The target is NPC intracellular cholesterol transporter 2 homolog a, from Tetranychidae.

Target sequence: MIYLFLLLALINTSFAGEVNFDVCSDDLHGPTKVDVVGCEADDCTLYKGKDVTFEADFESPVDTDDLTIAVSARLFGVWQPWGKAPDKICGVNIECPLKKGQKYTYKFSTPILADYPSIRTRVKYNLKTPTGENIICFTFPVSIK

Starting binder sequence: LEELFELFKKNPELKKLFEELQEEAEGLSDEEVKKYKYFTFEYEDGTFRFKPKSNEFKEKYEEFFKLLLDEAKKKKLSKSFLEIFFSIFFDQ

Backbone model:
Amino acid sequence: MIYLFLLLALINTSFAGEVNFDVCSDDLHGPTKVDVVGCEADDCTLYKGKDVTFEADFESPVDTDDLTIAVSARLFGVWQPWGKAPDKICGVNIECPLKKGQKYTYKFSTPILADYPSIRTRVKYNLKTPTGENIICFTFPVSIK
Amino acid sequence: LEELFELFKKNPELKKLFEELQEEAEGLSDEEVKKYKYFTFEYEDGTFRFKPKSNEFKEKYEEFFKLLLDEAKKKKLSKSFLEIFFSIFFDQ
Repeated sequence: MIYLFLLLALINTSFAGEVNFDVCSDDLHGPTKVDVVGCEADDCTLYKGKDVTFEADFESPVDTDDLTIAVSARLFGVWQPWGKAPDKICGVNIECPLKKGQKYTYKFSTPILADYPSIRTRVKYNLKTPTGENIICFTFPVSIK
Repeated sequence: LEELFELFKKNPELKKLFEELQEEAEGLSDEEVKKYKYFTFEYEDGTFRFKPKSNEFKEKYEEFFKLLLDEAKKKKLSKSFLEIFFSIFFDQ
């Protein structure tokens, strides 16, 4: 009992933290919950040299066999693409197809590279169908240190 | 943006200016950002629009641009990088 508790304490260095987010606009859909490991509701600090893992839970507003994602950061007041859009989302980050009204979780892990600048910004995640229909679009603030 | 971050490895002053300018930009409310959406300043081969909050911001921005262009000449950065980077700083 005590030995197992000590092992669990050593393993558990961070918990997924639910963060506050904004939906991109009033007429778009957003997630129901966003969890980012190591973040607090309004303080999401990402550390260079470590991976970040996040999950976005949502109810799909559409039926679709596939989806795409765009990730942007707000630089000098303008949304700029951050990183390369992945070629494949289905079977990697989320199980497809999506059914309207069903609940899904988008899961993502990525390294925070040492070359990234140390900035405060806001990130935007937009999941769409291949034909451009919005699935979810949301933003939340991050600090890179 | 990968090419920009590679430049930051080799030019810490460029990185520092980028971080300072971004911090000033994030200190603006959404309403303030809309007021200062366009920028104008003169550069040798053209005019870039820039409406600075202050003379200090204008000077930092011009210094950042000068350093970036100097690095682009030395490092032969891709044309697509320069086009993307300039889109960050200019209203269409």

All structures and outcomes here are computed predictions, and none has been confirmed by experiment.

## Design 1: E6Y, Q22L, F89I

Binder E6 sits near the like-charged target D115, and binder F89 packs against target F76. Q22, on the binder's helix 2, hydrogen-bonds to the target backbone at R74, F76 and R120. The triple mutant is predicted to bind far worse, with no reliable pose, and is dropped. Leucine's side chain cannot make those hydrogen bonds, so Q22L is a suspect, though the mutations are not separated.

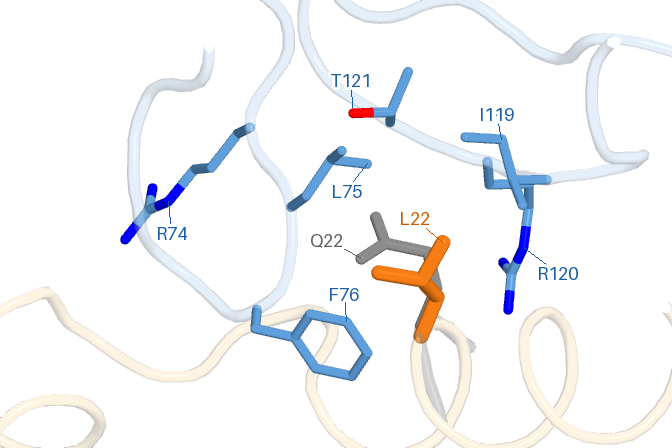
Q22L beside target R74, F76 and R120, with the old side chain in gray, the new one in orange and target residues in blue. Throughout, dashed lines are the polar contacts of just the one model drawn; the text follows the consensus of the predictions, so the two can differ.

## Design 2: F18W, E26L, I88Y

Binder F18 lies against target L75, F76, P117 and I119. Binder E26 forms a salt bridge with target R74, and binder I88 touches target F76. This design ranks far lower, and the parent stays. No dependable complex emerges; tryptophan and tyrosine may be too bulky for the space around target F76.

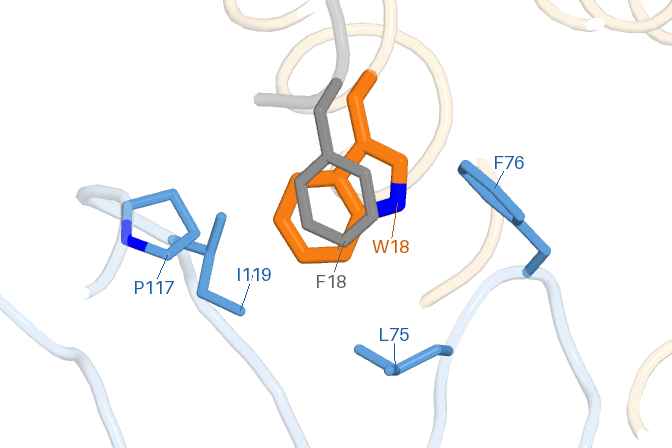
F18W among target L75, F76, P117 and I119.

## Design 3: F18V, E23M, E26L

Here binder F18 shrinks within its hydrophobic patch, while E23 and E26 give up the charges that pair with target R120 and R74. Predicted affinity decreases sharply, and the design is set aside. Its placement is uncertain, but poorer packing and the removal of two salt bridges could both contribute.

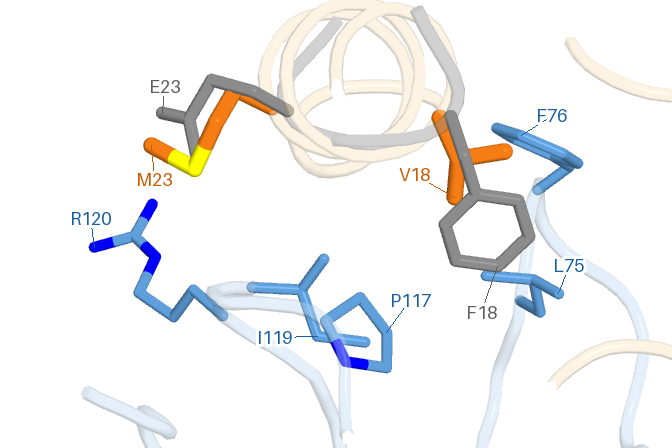
F18V and E23M with target L75, F76, P117, I119 and R120.

## Design 4: L1R

The binder's N-terminal leucine rests on target L75 and W82. With arginine there, predicted binding is essentially unchanged, and the parent stays. R1 finds no lasting partner, and binder I88 loses its contact with target F76, so these contacts appear dispensable.

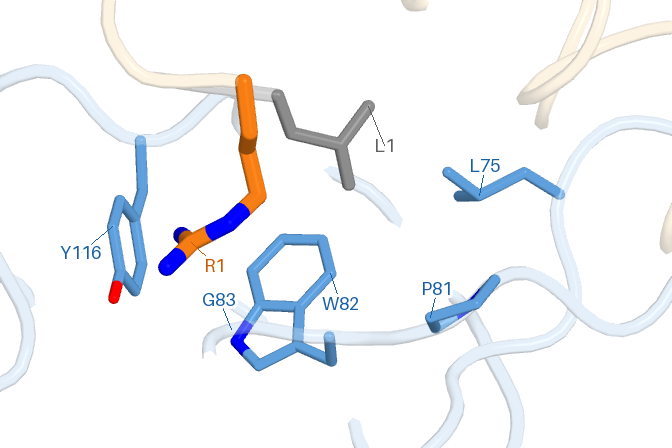
L1R near target L75, W82 and Y116.

## Design 5: E19Y, D30G, S87D

Binder E19 lies along target P117, S118 and I119, hydrogen-bonding to the S118 backbone. Binder D30 pairs with target R74, and binder S87 grazes target Q80. The combination is computed to be strongly unfavorable and is discarded. There is no trustworthy pose to inspect, but tyrosine may forfeit the hydrogen bond, and glycine and aspartate both tend to destabilize helices.

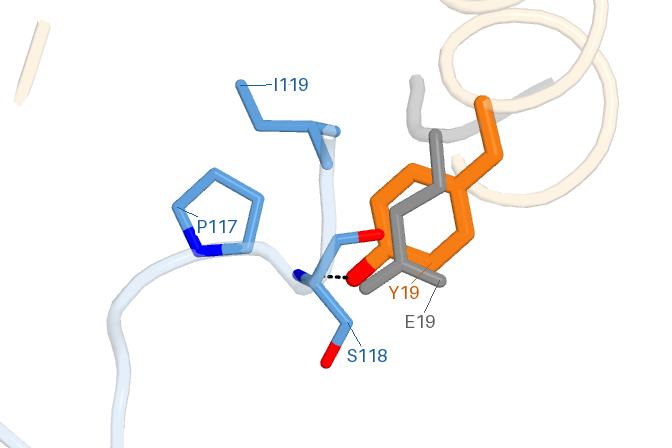
E19Y beside target P117, S118 and I119.

## Design 6: F18L, E19Y, Q22W

All three positions lie on binder helix 2, where F18 supplies hydrophobic packing and E19 and Q22 bond to the target backbone. The mutations are predicted to weaken binding greatly and are not kept. The binder cannot be placed with confidence, plausibly because this face loses its shape and its hydrogen bonds together.

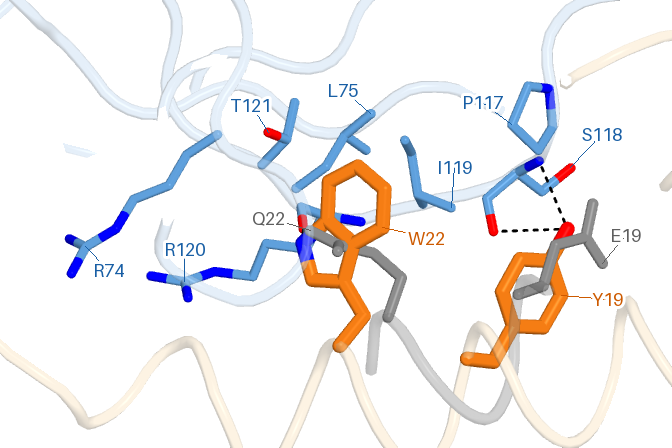
Q22W and E19Y with target R74, L75, S118 and R120.

## Design 7: E6K, E26M, D30E

Binder E6 is close to the acidic target D115. Binder E26 and D30 both form salt bridges with target R74, and E26 also leans on target R120 and T121. This design is predicted to bind better and becomes the parent.

M26 preserves the packing on R120 and T121, while K6 and E30 make no persistent contact, so the R74 salt bridges are not required. The gain may come from relieving repulsion at target D115, or from methionine suiting the nonpolar parts of the arginine and threonine.

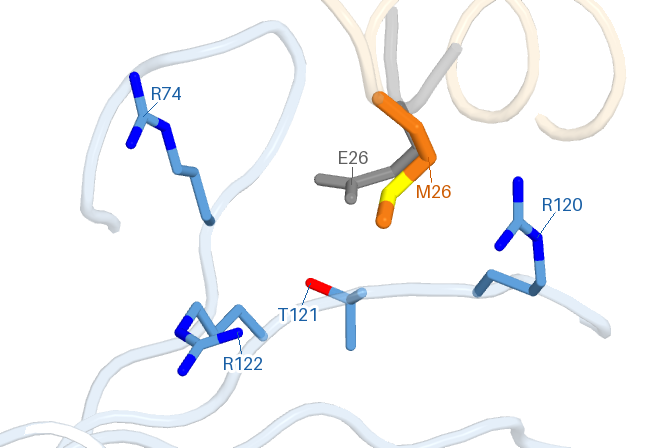
E26M beside target R74, R120 and T121.

## Design 8: L1M, I88Q, Q92N

In the new parent, L1 touches target L75 and W82, I88 touches target F76 and Q80, and Q92 has no stable partner. Predicted affinity increases, and all three mutations are carried forward. M1 retains only L75, Q88 retains only Q80, and N92 remains free. These contacts do not explain the gain.

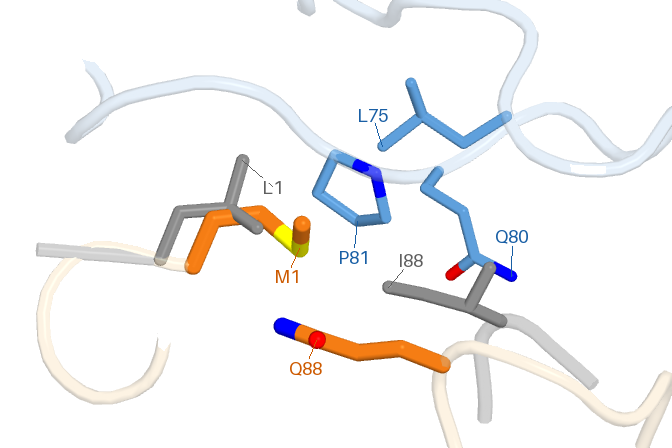
I88Q and L1M with target L75, Q80 and P81, the old binder overlaid on the new pose.

## Design 9: K37L, E42K, I84V

K37, on binder helix 3, brushes target V78, while binder E42 and I84 have no consistent contact. The design ranks about level with the parent, which is retained. L37 now reaches target F76, and the other two still do not engage. Either that new contact is worth little or the accompanying mutations offset it.

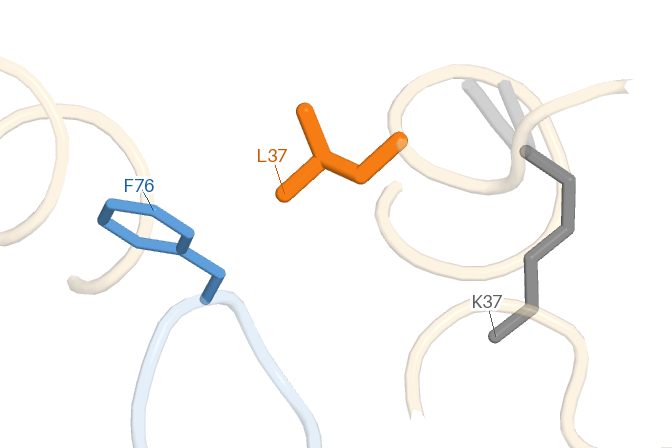
K37L and target F76, with the old binder overlaid on the new pose.

## Design 10: Q22H, E62K, D70K

Binder Q22 bonds to the target backbone at R74, F76 and R120, whereas E62 and D70, on binder helix 4, have no regular partners. The design is predicted to bind far worse and is dropped. H22 still packs against target L75, F76 and I119 but bonds only to R120. The missing hydrogen bonds are the likeliest cause, although the two charge reversals could act indirectly.

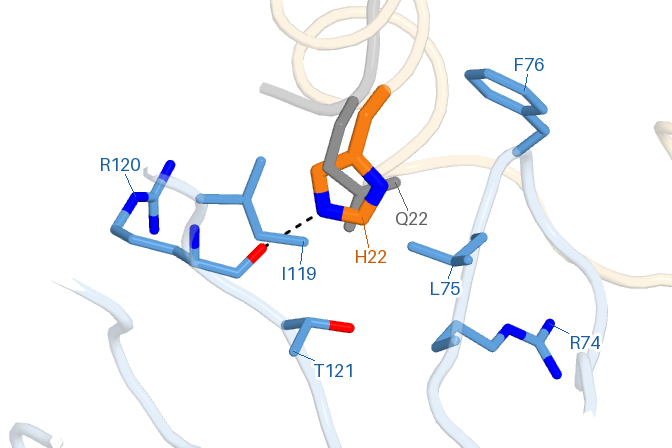
Q22H with target R74, L75, F76, I119 and R120.

## Design 11: K37F

Binder K37, with its glancing contact on target V78, is now mutated alone. Phenylalanine is predicted to strengthen binding greatly, and this design becomes the parent.

F37 packs against target F76, and binder F85 gains a contact with the same residue. Leucine also reached F76 in design 9 without a net benefit, which suggests that a larger, flat ring better completes the aromatic enclosure around this target side chain.

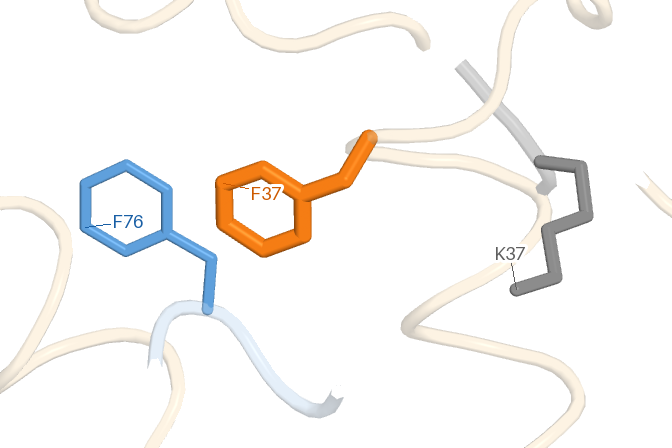
K37F and target F76, with the old binder overlaid on the new pose.

## Design 12: Q22H, A25G, D91N

Binder A25 touches target F76, one helical turn from the backbone-bonding Q22; binder D91 has no settled contact. The design ranks far lower and is not kept. H22 bonds to target F76 and R120 but misses R74, and G25 only skims target F76 and G77. The salt bridge from binder K9 to target D115 also goes, as does packing on target I119 and P81, suggesting that the interface loosens more widely.

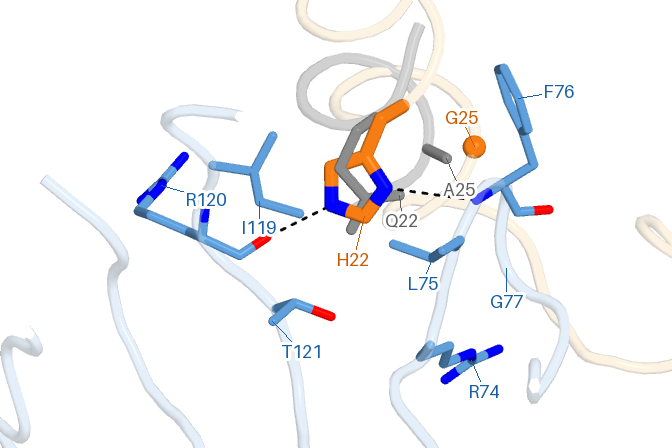
Q22H and A25G with target R74, F76, G77 and R120.

## Design 13: Q22H

This time only binder Q22 changes, where it bridges the target backbone at R74, F76 and R120. The mutation is computed to be strongly unfavorable, so glutamine stays.

H22 keeps its packing but bonds only to R120. Binder K9, F18 and M26 also lose interactions with target D115, I119 and T121, respectively. Glutamine's flexible amide can donate and accept hydrogen bonds in a geometry that the rigid histidine ring probably cannot copy. This mutation could by itself account for designs 10 and 12.

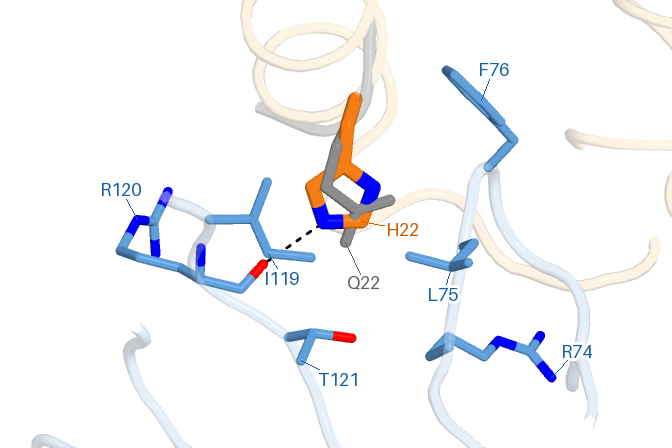
Q22H beside target R74, F76, I119 and R120.

## Design 14: L21T

L21, on binder helix 2, sits against target F76. With threonine, predicted affinity decreases, and the parent stays. T21 still touches F76, and binder V33 and Y61 pick up new interactions, but binder F37 leaves F76 and M26 leaves target T121. The shorter, more polar side chain seems to rearrange the pocket around F76.

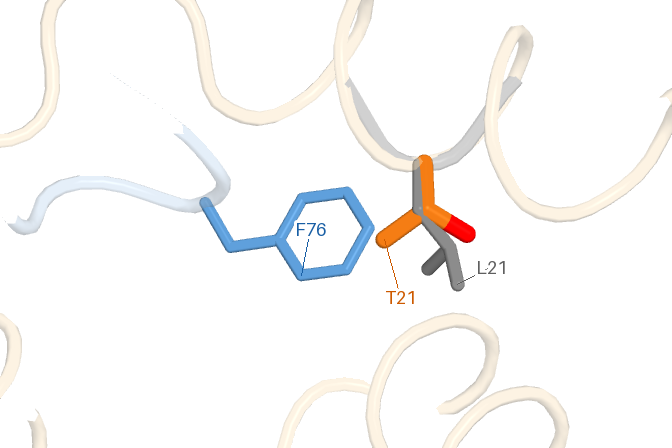
L21T next to target F76.

## Design 15: F37R

Binder F37 is one of the rings surrounding target F76. Arginine is predicted to weaken binding greatly and is not adopted. R37 lies on target V78 instead, and binder F85 loses F76; binder K9 also loses its salt bridge, and I84 its contact with target P81. Like the original lysine, a long cationic side chain appears unable to close the hydrophobic pocket.

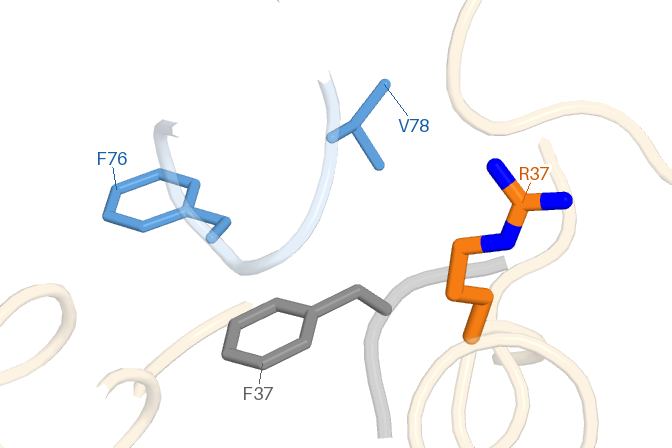
F37R with target F76 and V78.

## Design 16: E2N, V33Q, Y38I

Binder E2 lightly contacts target G83 and K84, while binder V33 and Y38 cover target G77 and V78, respectively. The design is predicted to bind worse and is dropped. Q33 keeps G77 and adds a hydrogen bond to target R74, but N2 and I38 disengage, and binder M1 and F85 lose target L75 and F76. The lost packing probably outweighs the new bond.

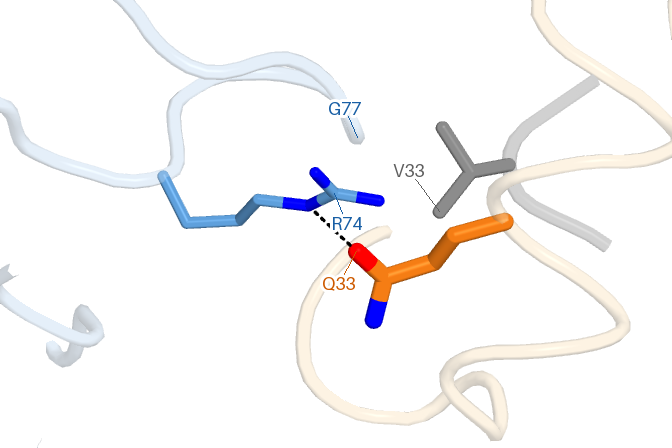
V33Q with target R74 and G77, the old binder overlaid on the new pose.

## Design 17: F5E, E19K, F89D

Binder F5 nestles against target W82, D115, Y116 and P117. Binder E19 bonds to the backbone of target S118, and binder F89 contacts target F76 and V78. The design ranks far lower, without a credible pose, and is discarded. Burying carboxylates in place of aromatic rings is likely costly, especially beside target D115, and lysine cannot accept a hydrogen bond as glutamate can.

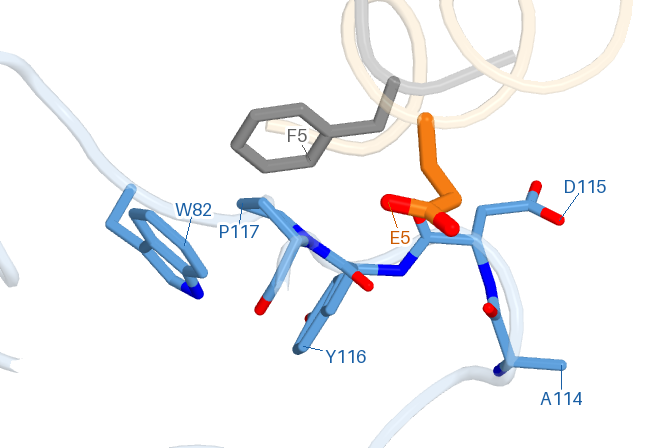
F5E with target W82, D115, Y116 and P117, the variant overlaid on the parent's pose.

## Design 18: L21T, Q22H, V33A

Binder L21 and V33 touch target F76 and G77, respectively, and Q22 holds the adjoining backbone. Predicted affinity decreases steeply, so the parent is retained. T21 and A33 keep their partners, but H22 bonds only to target R120 and no longer packs against F76. Every histidine variant lacks the bond to target R74, which again points to position 22.

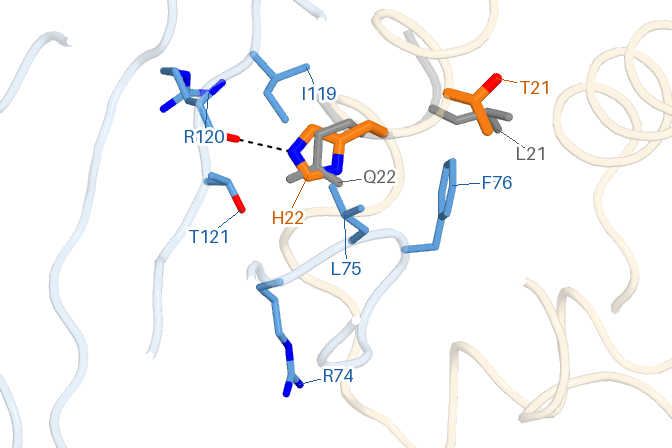
Q22H and L21T with target R74, L75, F76 and R120.

## Design 19: A25G, F37L, F41D

Binder A25 and F37 both contact target F76, while F41, on the binder's first strand, has no stable target contact. The combination is computed to be strongly unfavorable and is not kept. G25, L37 and binder F85 all lose F76, although the backbone of binder L28 gains a bond to target R74. The pocket probably opens, and F41D may also disturb the binder's fold.

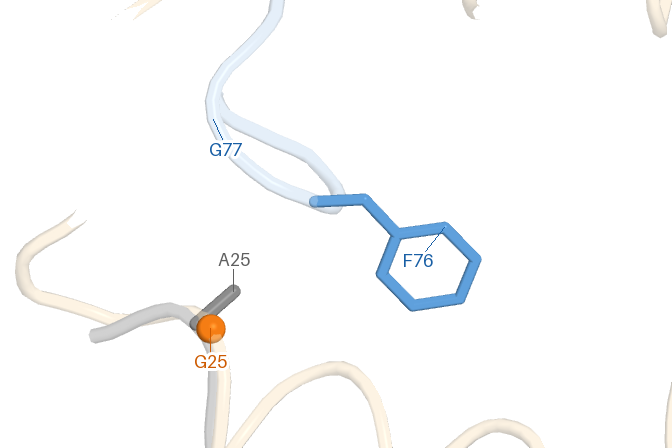
A25G beside target F76 and G77.

## The final design

The best design overall is design 11, which carries L1M, E6K, E26M, D30E, K37F, I88Q and Q92N. It has a confidently modelled interface and is predicted to bind far better than the starting binder.

Final binder sequence: MEELFKLFKKNPELKKLFEELQEEAMGLSEEEVKKYFYFTFEYEDGTFRFKPKSNEFKEKYEEFFKLLLDEAKKKKLSKSFLEIFFSQFFDN

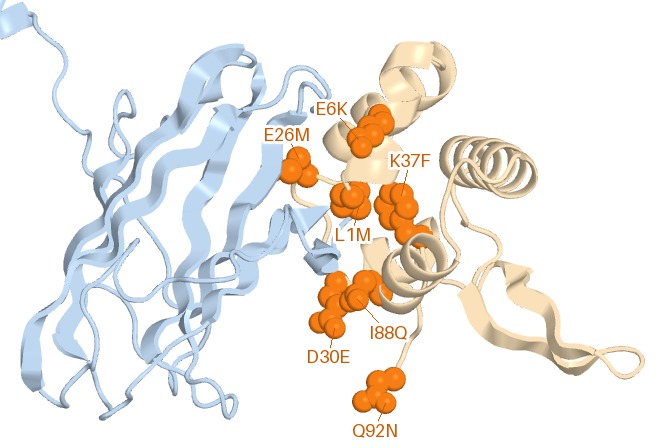
The final complex, with the target in pale blue, the binder in pale orange and side chains that differ from the start as orange spheres.

## What this target wants

The predictions favor a hydrophobic, largely aromatic pocket around target F76, built from binder F18, L21, A25, F37, Y61, F64, F85 and F89. The clearest evidence is for phenylalanine over lysine or arginine at 37, and for leucine over threonine at 21. They also strongly favor glutamine at binder position 22, bonded to the target backbone at R74, F76 and R120.

Beside this core, binder F5 and F8 cover target P117, binder E19 bonds to target S118, and binder K9 and E23 pair with target D115 and R120. These seem worth keeping, though none is tested alone. Lysine at 6 and methionine at 26 are favored only as part of a group, while position 1 is tolerant and the salt bridges to target R74 appear expendable.

The predictions argue against replacing binder Q22, even with another hydrogen-bonding residue such as histidine, against smaller or charged side chains around target F76, and against trading hydrophobic packing for an extra polar contact at the rim.